# A helical minibinder against a grass cystatin domain-containing protein

The starting design is a 93-residue minibinder that rests its second and third helices against a cystatin domain-containing protein from the grass family, Poaceae.

Target sequence: MASPPPPTASPPPPSPPPPTASPPPPPSPPAWTPVTDVNDPTILQVGQFAVRIYALSTRQLKMSFLNVVSGVTQPYNGGYNYRLVITVSGGKKAQYDAYVWGILGTMSWQLLSFTPH

Starting design: SKKKRKRLKKRIKKLDKKIDKVVAKIEKQIKNIFNMSDTELTRLYIRYEKVMARLDKLMKEVGDEDEEKVLEIKVEFMEALLKFNKEANERNQ

Structure prediction before any mutation:
Amino acid sequence: MASPPPPTASPPPPSPPPPTASPPPPPSPPAWTPVTDVNDPTILQVGQFAVRIYALSTRQLKMSFLNVVSGVTQPYNGGYNYRLVITVSGGKKAQYDAYVWGILGTMSWQLLSFTPH
Amino acid sequence: SKKKRKRLKKRIKKLDKKIDKVVAKIEKQIKNIFNMSDTELTRLYIRYEKVMARLDKLMKEVGDEDEEKVLEIKVEFMEALLKFNKEANERNQ
């Protein structure tokens, strides 16, 4: 008497991965690293760039960059994202949050946002 | 004073001519940007930032009567620098 049940056939092909979530999630973005030296030349250049773009685009041409109060950086897309709290003169407010993407060692930086702090 | 304002107007006119030359040079360099090293681009940016610092300093010294002219010079220069920056970014893409 055949006690074991016969194998019914080769197992079916593996189940498809879970629906719509089959691709693994993308890696988490790199963490944001605090700026330890707000007087670092690169950090100051980013702040200056942000004010120049914002001043031109809003016609607030008396606005001048003074210093960086604090910030964080994140590697992104071959360069870095910067989120800086900066102090300006000649603006409607004294402090702004500047969000910039740029590639170190180049002149290629983009102002992503610039809002009162 | 009338004497101080006359000196400032001379400085503004001299700076305006200098900025015209620098803008023309920037536009020429944009045409040659694919032949420039990253070191050359960085050195030029630092030099142009120094020129902008002189312009910003003059902005703080002028009175209301001359402010509009200095702003016009600043806008011309800023637009040239931003174009240079855009083209450098696109070269590196």

All structures here are modeled, so every effect on binding should be read as a prediction rather than a measurement.

From binder helix 2, E49 and D56 form salt bridges with target R52, and M52 lies against the same arginine. Helix 3 lays L71, V75 and M78 over target L56 and L61, while binder E67 pairs with target K62. Both helices meet the target loop that carries M107.

Each mutant is made from the incumbent, the best design so far, and compared with it.

## L82M

Binder L82, in helix 3, only grazes target I53 and L56. The L82M mutant is predicted to bind less strongly than the starting design. It has no reliable modeled pose, so contacts cannot explain the loss, though flexible methionine may cost more to hold in place than leucine.

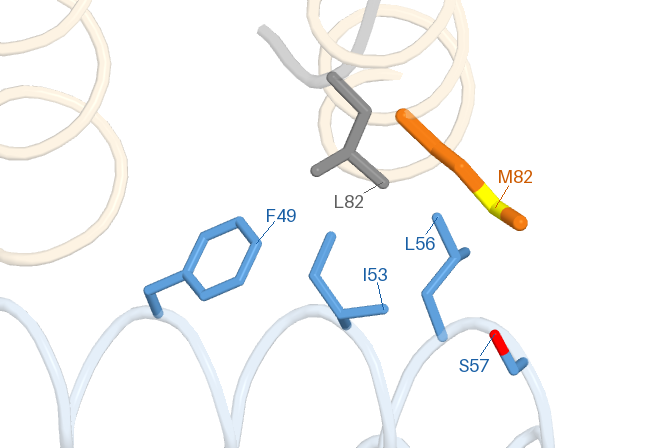
L82M near target F49, I53 and L56, with the old side chain gray, the new one orange and target residues blue. Here and below, any dashes link polar atoms that lie close in one sampled model; some don't hold up in repeat predictions, and the text doesn't count them.

## M52K

Binder M52, in helix 2, leans on target R52. With lysine there, the mutant is predicted to be the weaker binder. Its placement is uncertain, but a positive charge beside the arginine plausibly brings repulsion.

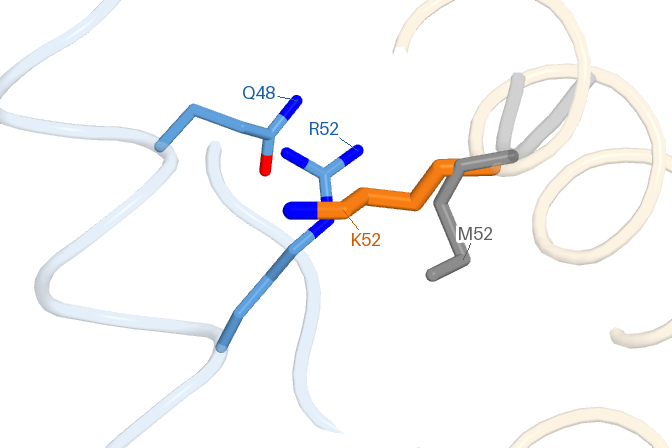
M52K, laid onto the earlier pose, beside target Q48 and R52.

## L41V+T42I+Y45I+N85M

In helix 2, L41 brushes target M107, Y45 rests on it, and T42 hydrogen-bonds to the target's G105 backbone. In helix 3, N85 bonds to the backbone of target M107 and W109. The mutant is computed to be a worse binder than the incumbent, and no dependable pose emerges. Isoleucine and methionine cannot replace those hydrogen bonds, although no single change can be blamed.

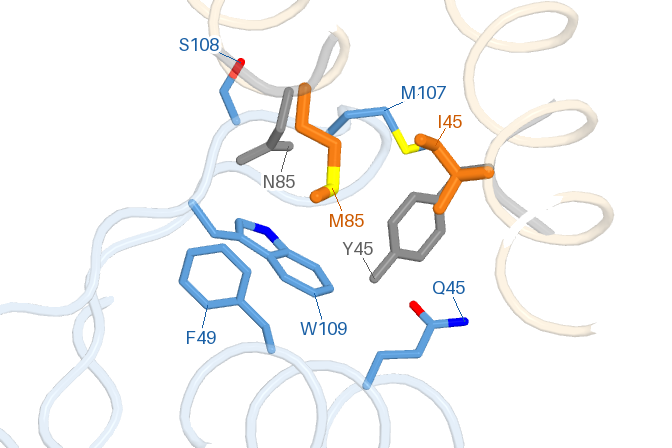
N85M and Y45I, laid onto the earlier pose, near target F49, M107 and W109.

## Y45R+M52E+N89F+E90F

Binder Y45 and M52 touch target M107 and R52, respectively. In helix 3, N89 hydrogen-bonds to target S108, while E90 has no steady partner. Were the binder to take on these changes, the expected result would be a loss of binding. The new contacts are unresolved, but trading two packing residues for charged ones and removing an amide may both contribute.

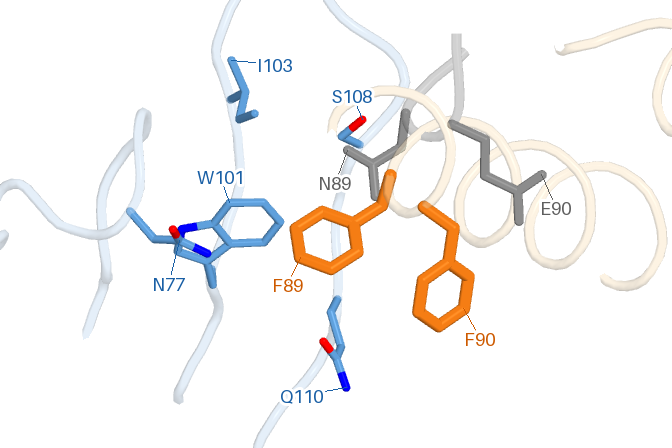
N89F and E90F with target W101, I103 and S108.

## K74E

Binder K74, in helix 3, hydrogen-bonds to the backbone of target L61. The K74E mutant is expected to bind less strongly. It cannot be placed with confidence. A likely reason for the loss is that glutamate, unlike lysine, cannot donate a hydrogen bond to a backbone carbonyl.

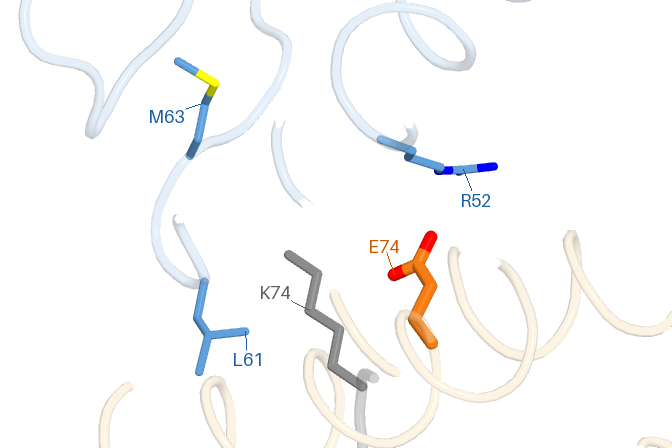
K74E with target R52, L61 and M63.

## Y45R+L71E+E79I+N85R

Binder Y45 and N85 engage the target's M107 loop, while along helix 3, L71 covers target L61 and E79 skims target L56. The mutant is predicted to bind worse than the incumbent, and its pose is unsettled. Two long, charged arginines may suit the surroundings of target M107 poorly, but the four effects cannot be separated.

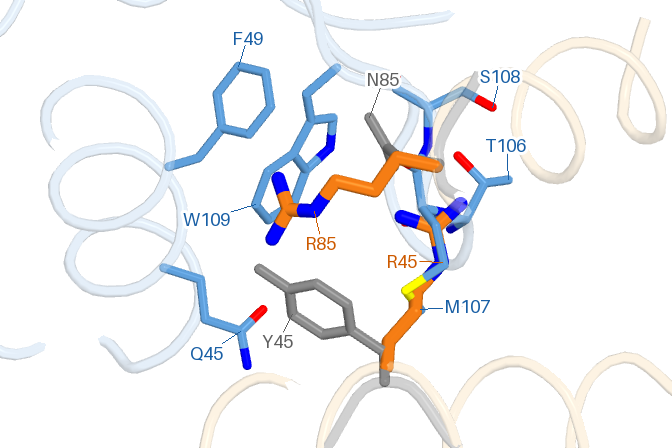
N85R and Y45R, laid onto the earlier pose, near target F49, M107 and S108.

## K74Y

This change puts an aromatic ring in place of the binder lysine that bonds to the target's L61 backbone. The modeled result is a loss of binding, with no trustworthy pose. Tyrosine can donate a hydrogen bond, so together with K74E this suggests that lysine's charge or flexible reach matters.

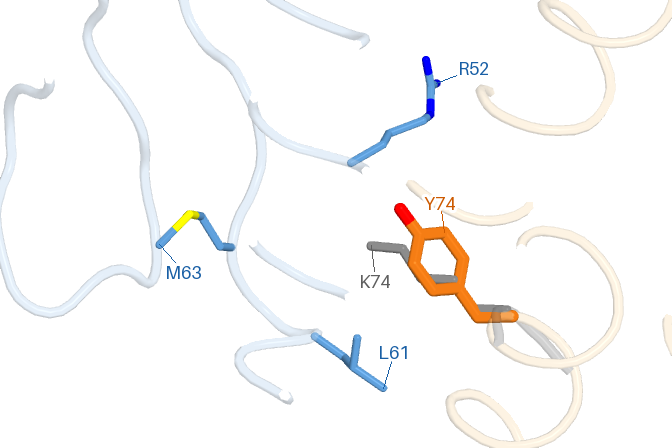
K74Y, laid onto the earlier pose, beside target L61 and M63.

## E67A

Binder E67, in helix 3, lies against target K62 and forms a salt bridge with it. The E67A mutant is computed to bind less tightly. Its position is uncertain, but alanine has neither the charge nor the length to keep that pairing, which may explain the loss.

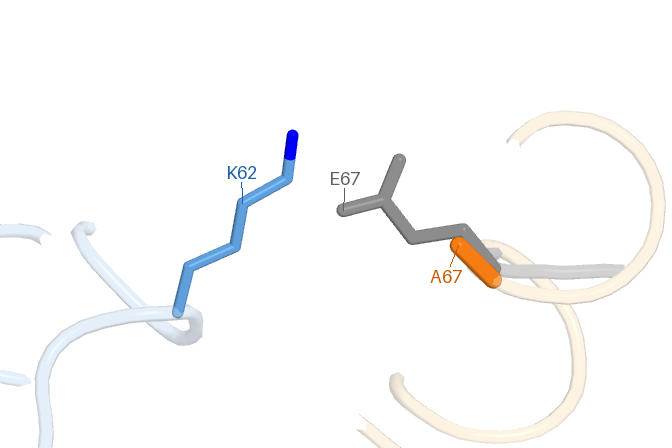
E67A, laid onto the earlier pose, beside target K62.

## E49D

Binder E49, in helix 2, forms a salt bridge with target R52. Set against the incumbent, E49D is the weaker binder in the prediction and yields no firm pose. Aspartate keeps the charge but is one methylene shorter, suggesting that reach counts too. The starting design remains the incumbent.

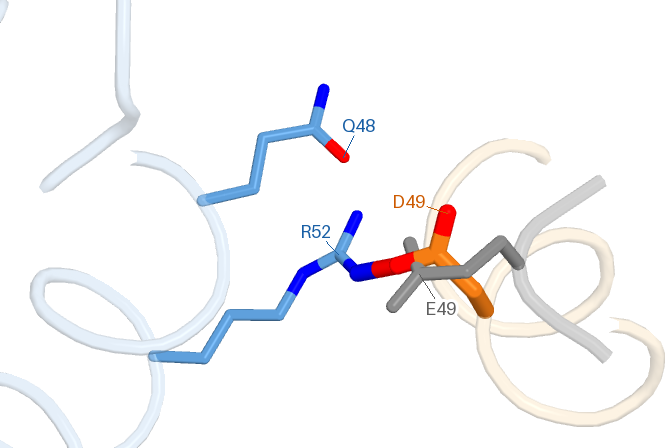
E49D with target Q48 and R52.

## D38N+Y45F+L71E+N85Q

Binder D38, in helix 2, just reaches target G105. Binder Y45 and L71 rest on target M107 and L61, respectively, and N85 bonds to the backbone of target M107 and W109. The mutant is predicted to be a better binder than the incumbent, and all four changes carry forward.

N38 now meets target T106, while F45 and E71 keep their predecessors' partners. Q85 retains the bond to M107, loses the one to W109 and reaches target F49. Elsewhere, binder M78 gains contact with target A55, and binder N89 loses its bond to target S108. The longer amide at 85 may help by adding packing to a backbone bond, but no change is tested alone.

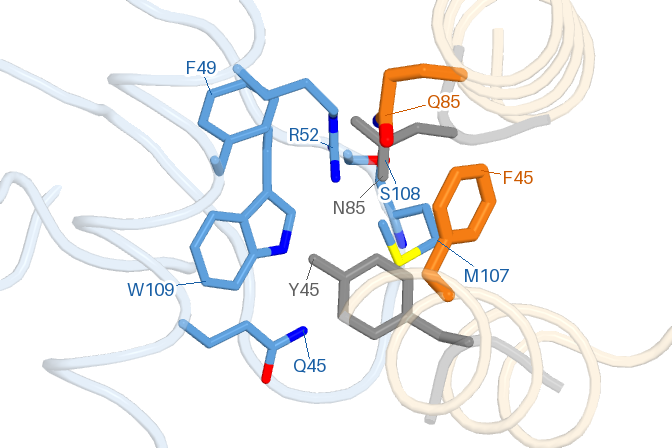
N85Q and Y45F with target F49, M107 and W109.

## T42Q

Binder T42 hydrogen-bonds to the backbone of target G105. Giving the binder glutamine here brings a predicted improvement in binding, and the mutant becomes the incumbent.

Q42 trades that bond for one to target Q45 and also lies against target M107. In helix 3, L82 settles against target I53, N89 regains its bond to target S108, and N92 switches from bonding with S108 to packing against it. Glutamine's length seems to let it span the target's helix and loop.

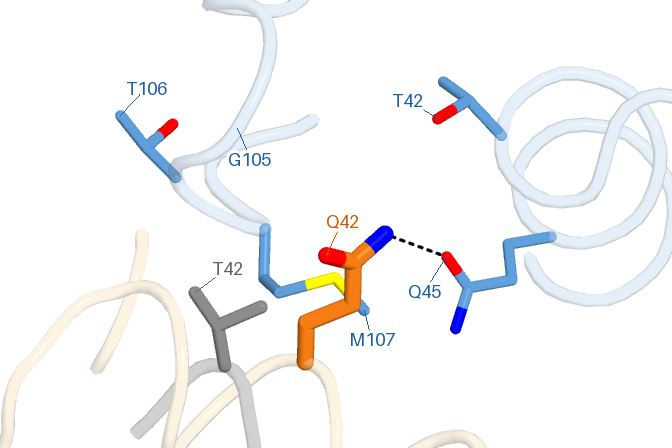
Binder T42Q with target Q45, G105 and M107.

## E49S+D56Y+M78F+L82F

In the incumbent, E49 touches target Q48 and pairs with R52, while D56 now rests on target S64. Binder M78 and L82 together cover target R52, I53, A55 and L56. The mutant is predicted to bind far less strongly, and no credible pose is found. Losing the salt bridge while crowding in three aromatic rings is a plausible cause, though each change's share is unknown.

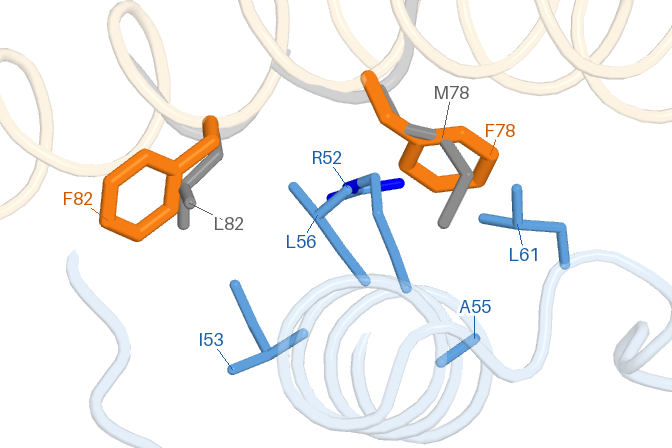
M78F and L82F, laid onto the earlier pose, near target R52, I53 and L56.

## M78L

Binder M78, in helix 3, spreads across target R52, A55 and L56. The leucine mutant is computed to be the weaker binder. L78 keeps R52 and L56 but loses A55. Around target R52, binder M52 gains contact, D56 gains a salt bridge, L81 loses contact and K74 brings a like charge close. Methionine's longer, unbranched chain appears to fit this surface better.

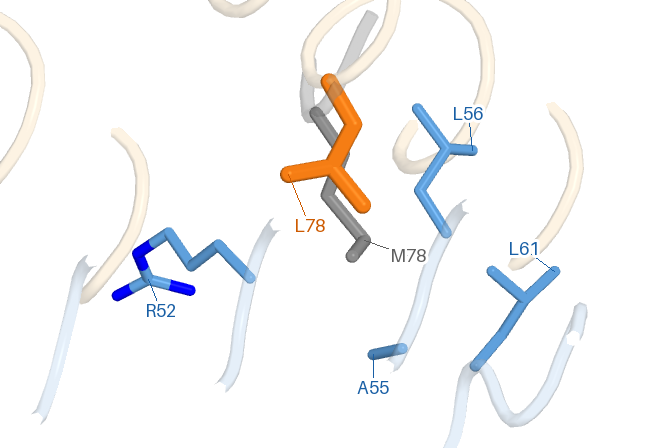
M78L with target R52, A55 and L56.

## D56Q

Binder D56, in helix 2, sits against target S64. D56Q is predicted to be a worse binder than the incumbent. Q56 touches the same serine, so the contacts do not explain the difference. The negative charge may be useful near target R52.

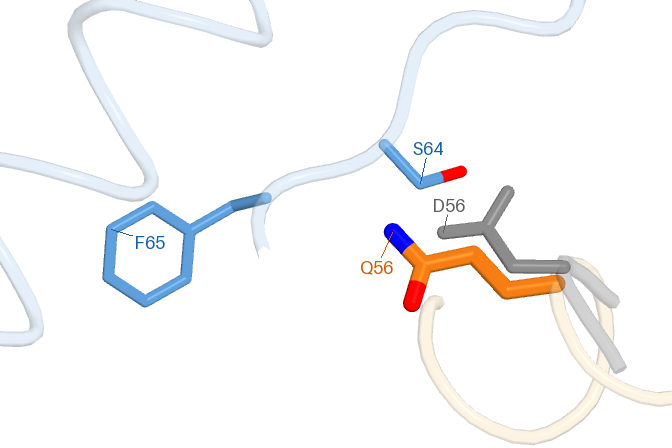
D56Q with target S64 and F65.

## I46W+E49W+K74L+Q85N

In helix 2, I46 grazes target Q45 and E49 pairs with target R52. Binder K74 bonds to the backbone of target L61 and M63, and Q85 to that of target M107. With these changes, the expected result is a large loss of binding. The mutant has no well-defined pose. Tryptophan and leucine cannot make the polar interactions at 49 and 74, positions already sensitive to single changes, but the other two changes may also contribute.

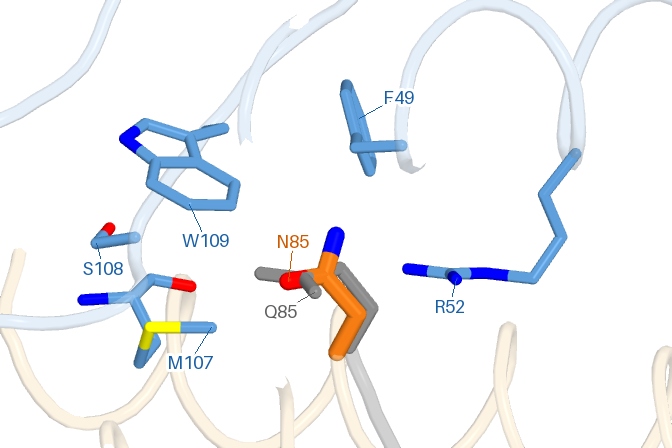
Q85N, laid onto the earlier pose, near target F49, M107 and W109.

## Q42M

Binder Q42 hydrogen-bonds to target Q45 and touches target M107. Were the binder to take on Q42M, it would be expected to lose binding strength. M42 keeps the M107 contact without the hydrogen bond, and binder N92 returns from packing against target S108 to bonding with it. Glutamine's advantage therefore seems to depend on its amide as well as its length.

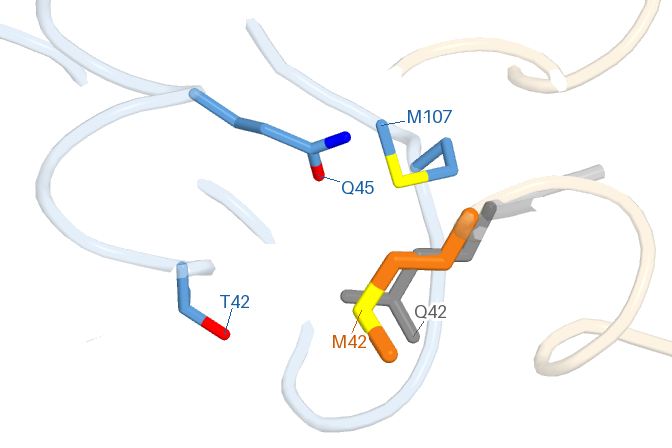
Binder Q42M with target T42, Q45 and M107.

## Q85T

Binder Q85 lies against target F49 and bonds to the target's M107 backbone. The Q85T mutant is predicted to bind far less strongly. T85 only skims target F49, M107 and W109. Binder Q42 leaves target Q45 and M107 for G105, binder D56 leaves target S64, and binder M52 meets target R52. Threonine appears too short to anchor the loop, letting the wider interface shift.

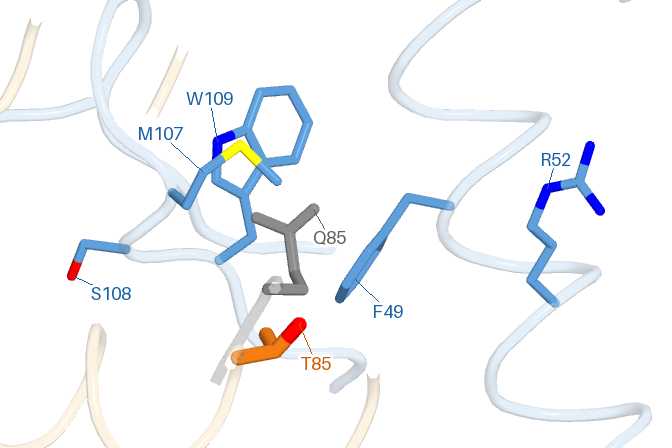
Q85T with target F49, M107 and W109.

## L82Y

In the incumbent, L82 rests on target I53 and L56. The L82Y mutant is predicted to be much the stronger binder and becomes the incumbent. Y82 keeps both partners, and binder L41 now presses on target M107. The contacts alone do not explain so large a gain. A broad, rigid ring may cover this hydrophobic patch better than leucine, or than the flexible methionine tried in the starting design.

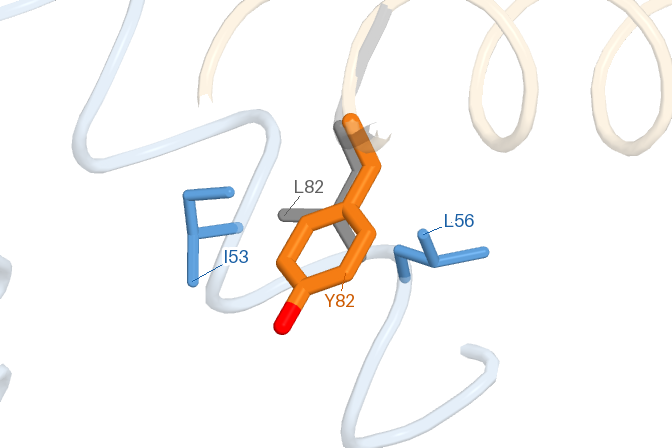
L82Y with target I53 and L56.

## The final design

The best design overall is D38N+T42Q+Y45F+L71E+L82Y+N85Q. It is predicted to bind far better than the starting design, and its interface is modeled with confidence.

Final sequence: SKKKRKRLKKRIKKLDKKIDKVVAKIEKQIKNIFNMSNTELQRLFIRYEKVMARLDKLMKEVGDEDEEKVEEIKVEFMEALYKFQKEANERNQ

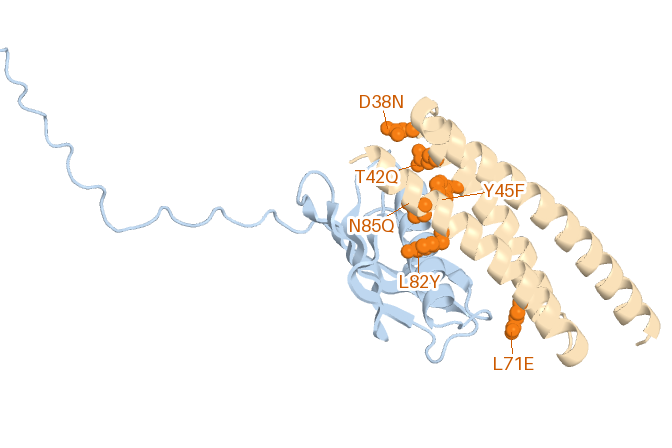
The final complex, with the target pale blue, the binder pale orange and side chains that differ from the start as orange spheres.

## What this target wants from a binder

Around the target's M107 loop, the predictions favor long amides at binder positions 42 and 85, each combining a hydrogen bond with packing. Threonine does worse at both, as does methionine at 42. Binder L41 and F45 supply nonpolar contact with M107, and N38, N89 and N92 line the loop, though their separate contributions are untested.

Over target I53, A55 and L56, the predictions favor tyrosine at binder position 82 and methionine over leucine at 78. Bulk is no guarantee, since a mutant with phenylalanine at both, among other changes, fares far worse.

The favored charged residues are glutamate at binder position 49 for target R52, glutamate at 67 for target K62, lysine at 74 for the backbone of target L61 and M63, and aspartate over glutamine at 56. The predictions argue against shortening the side chains at 49, 67 or 85, replacing the lysine at 74, or putting a lysine at binder position 52, beside the target's arginine.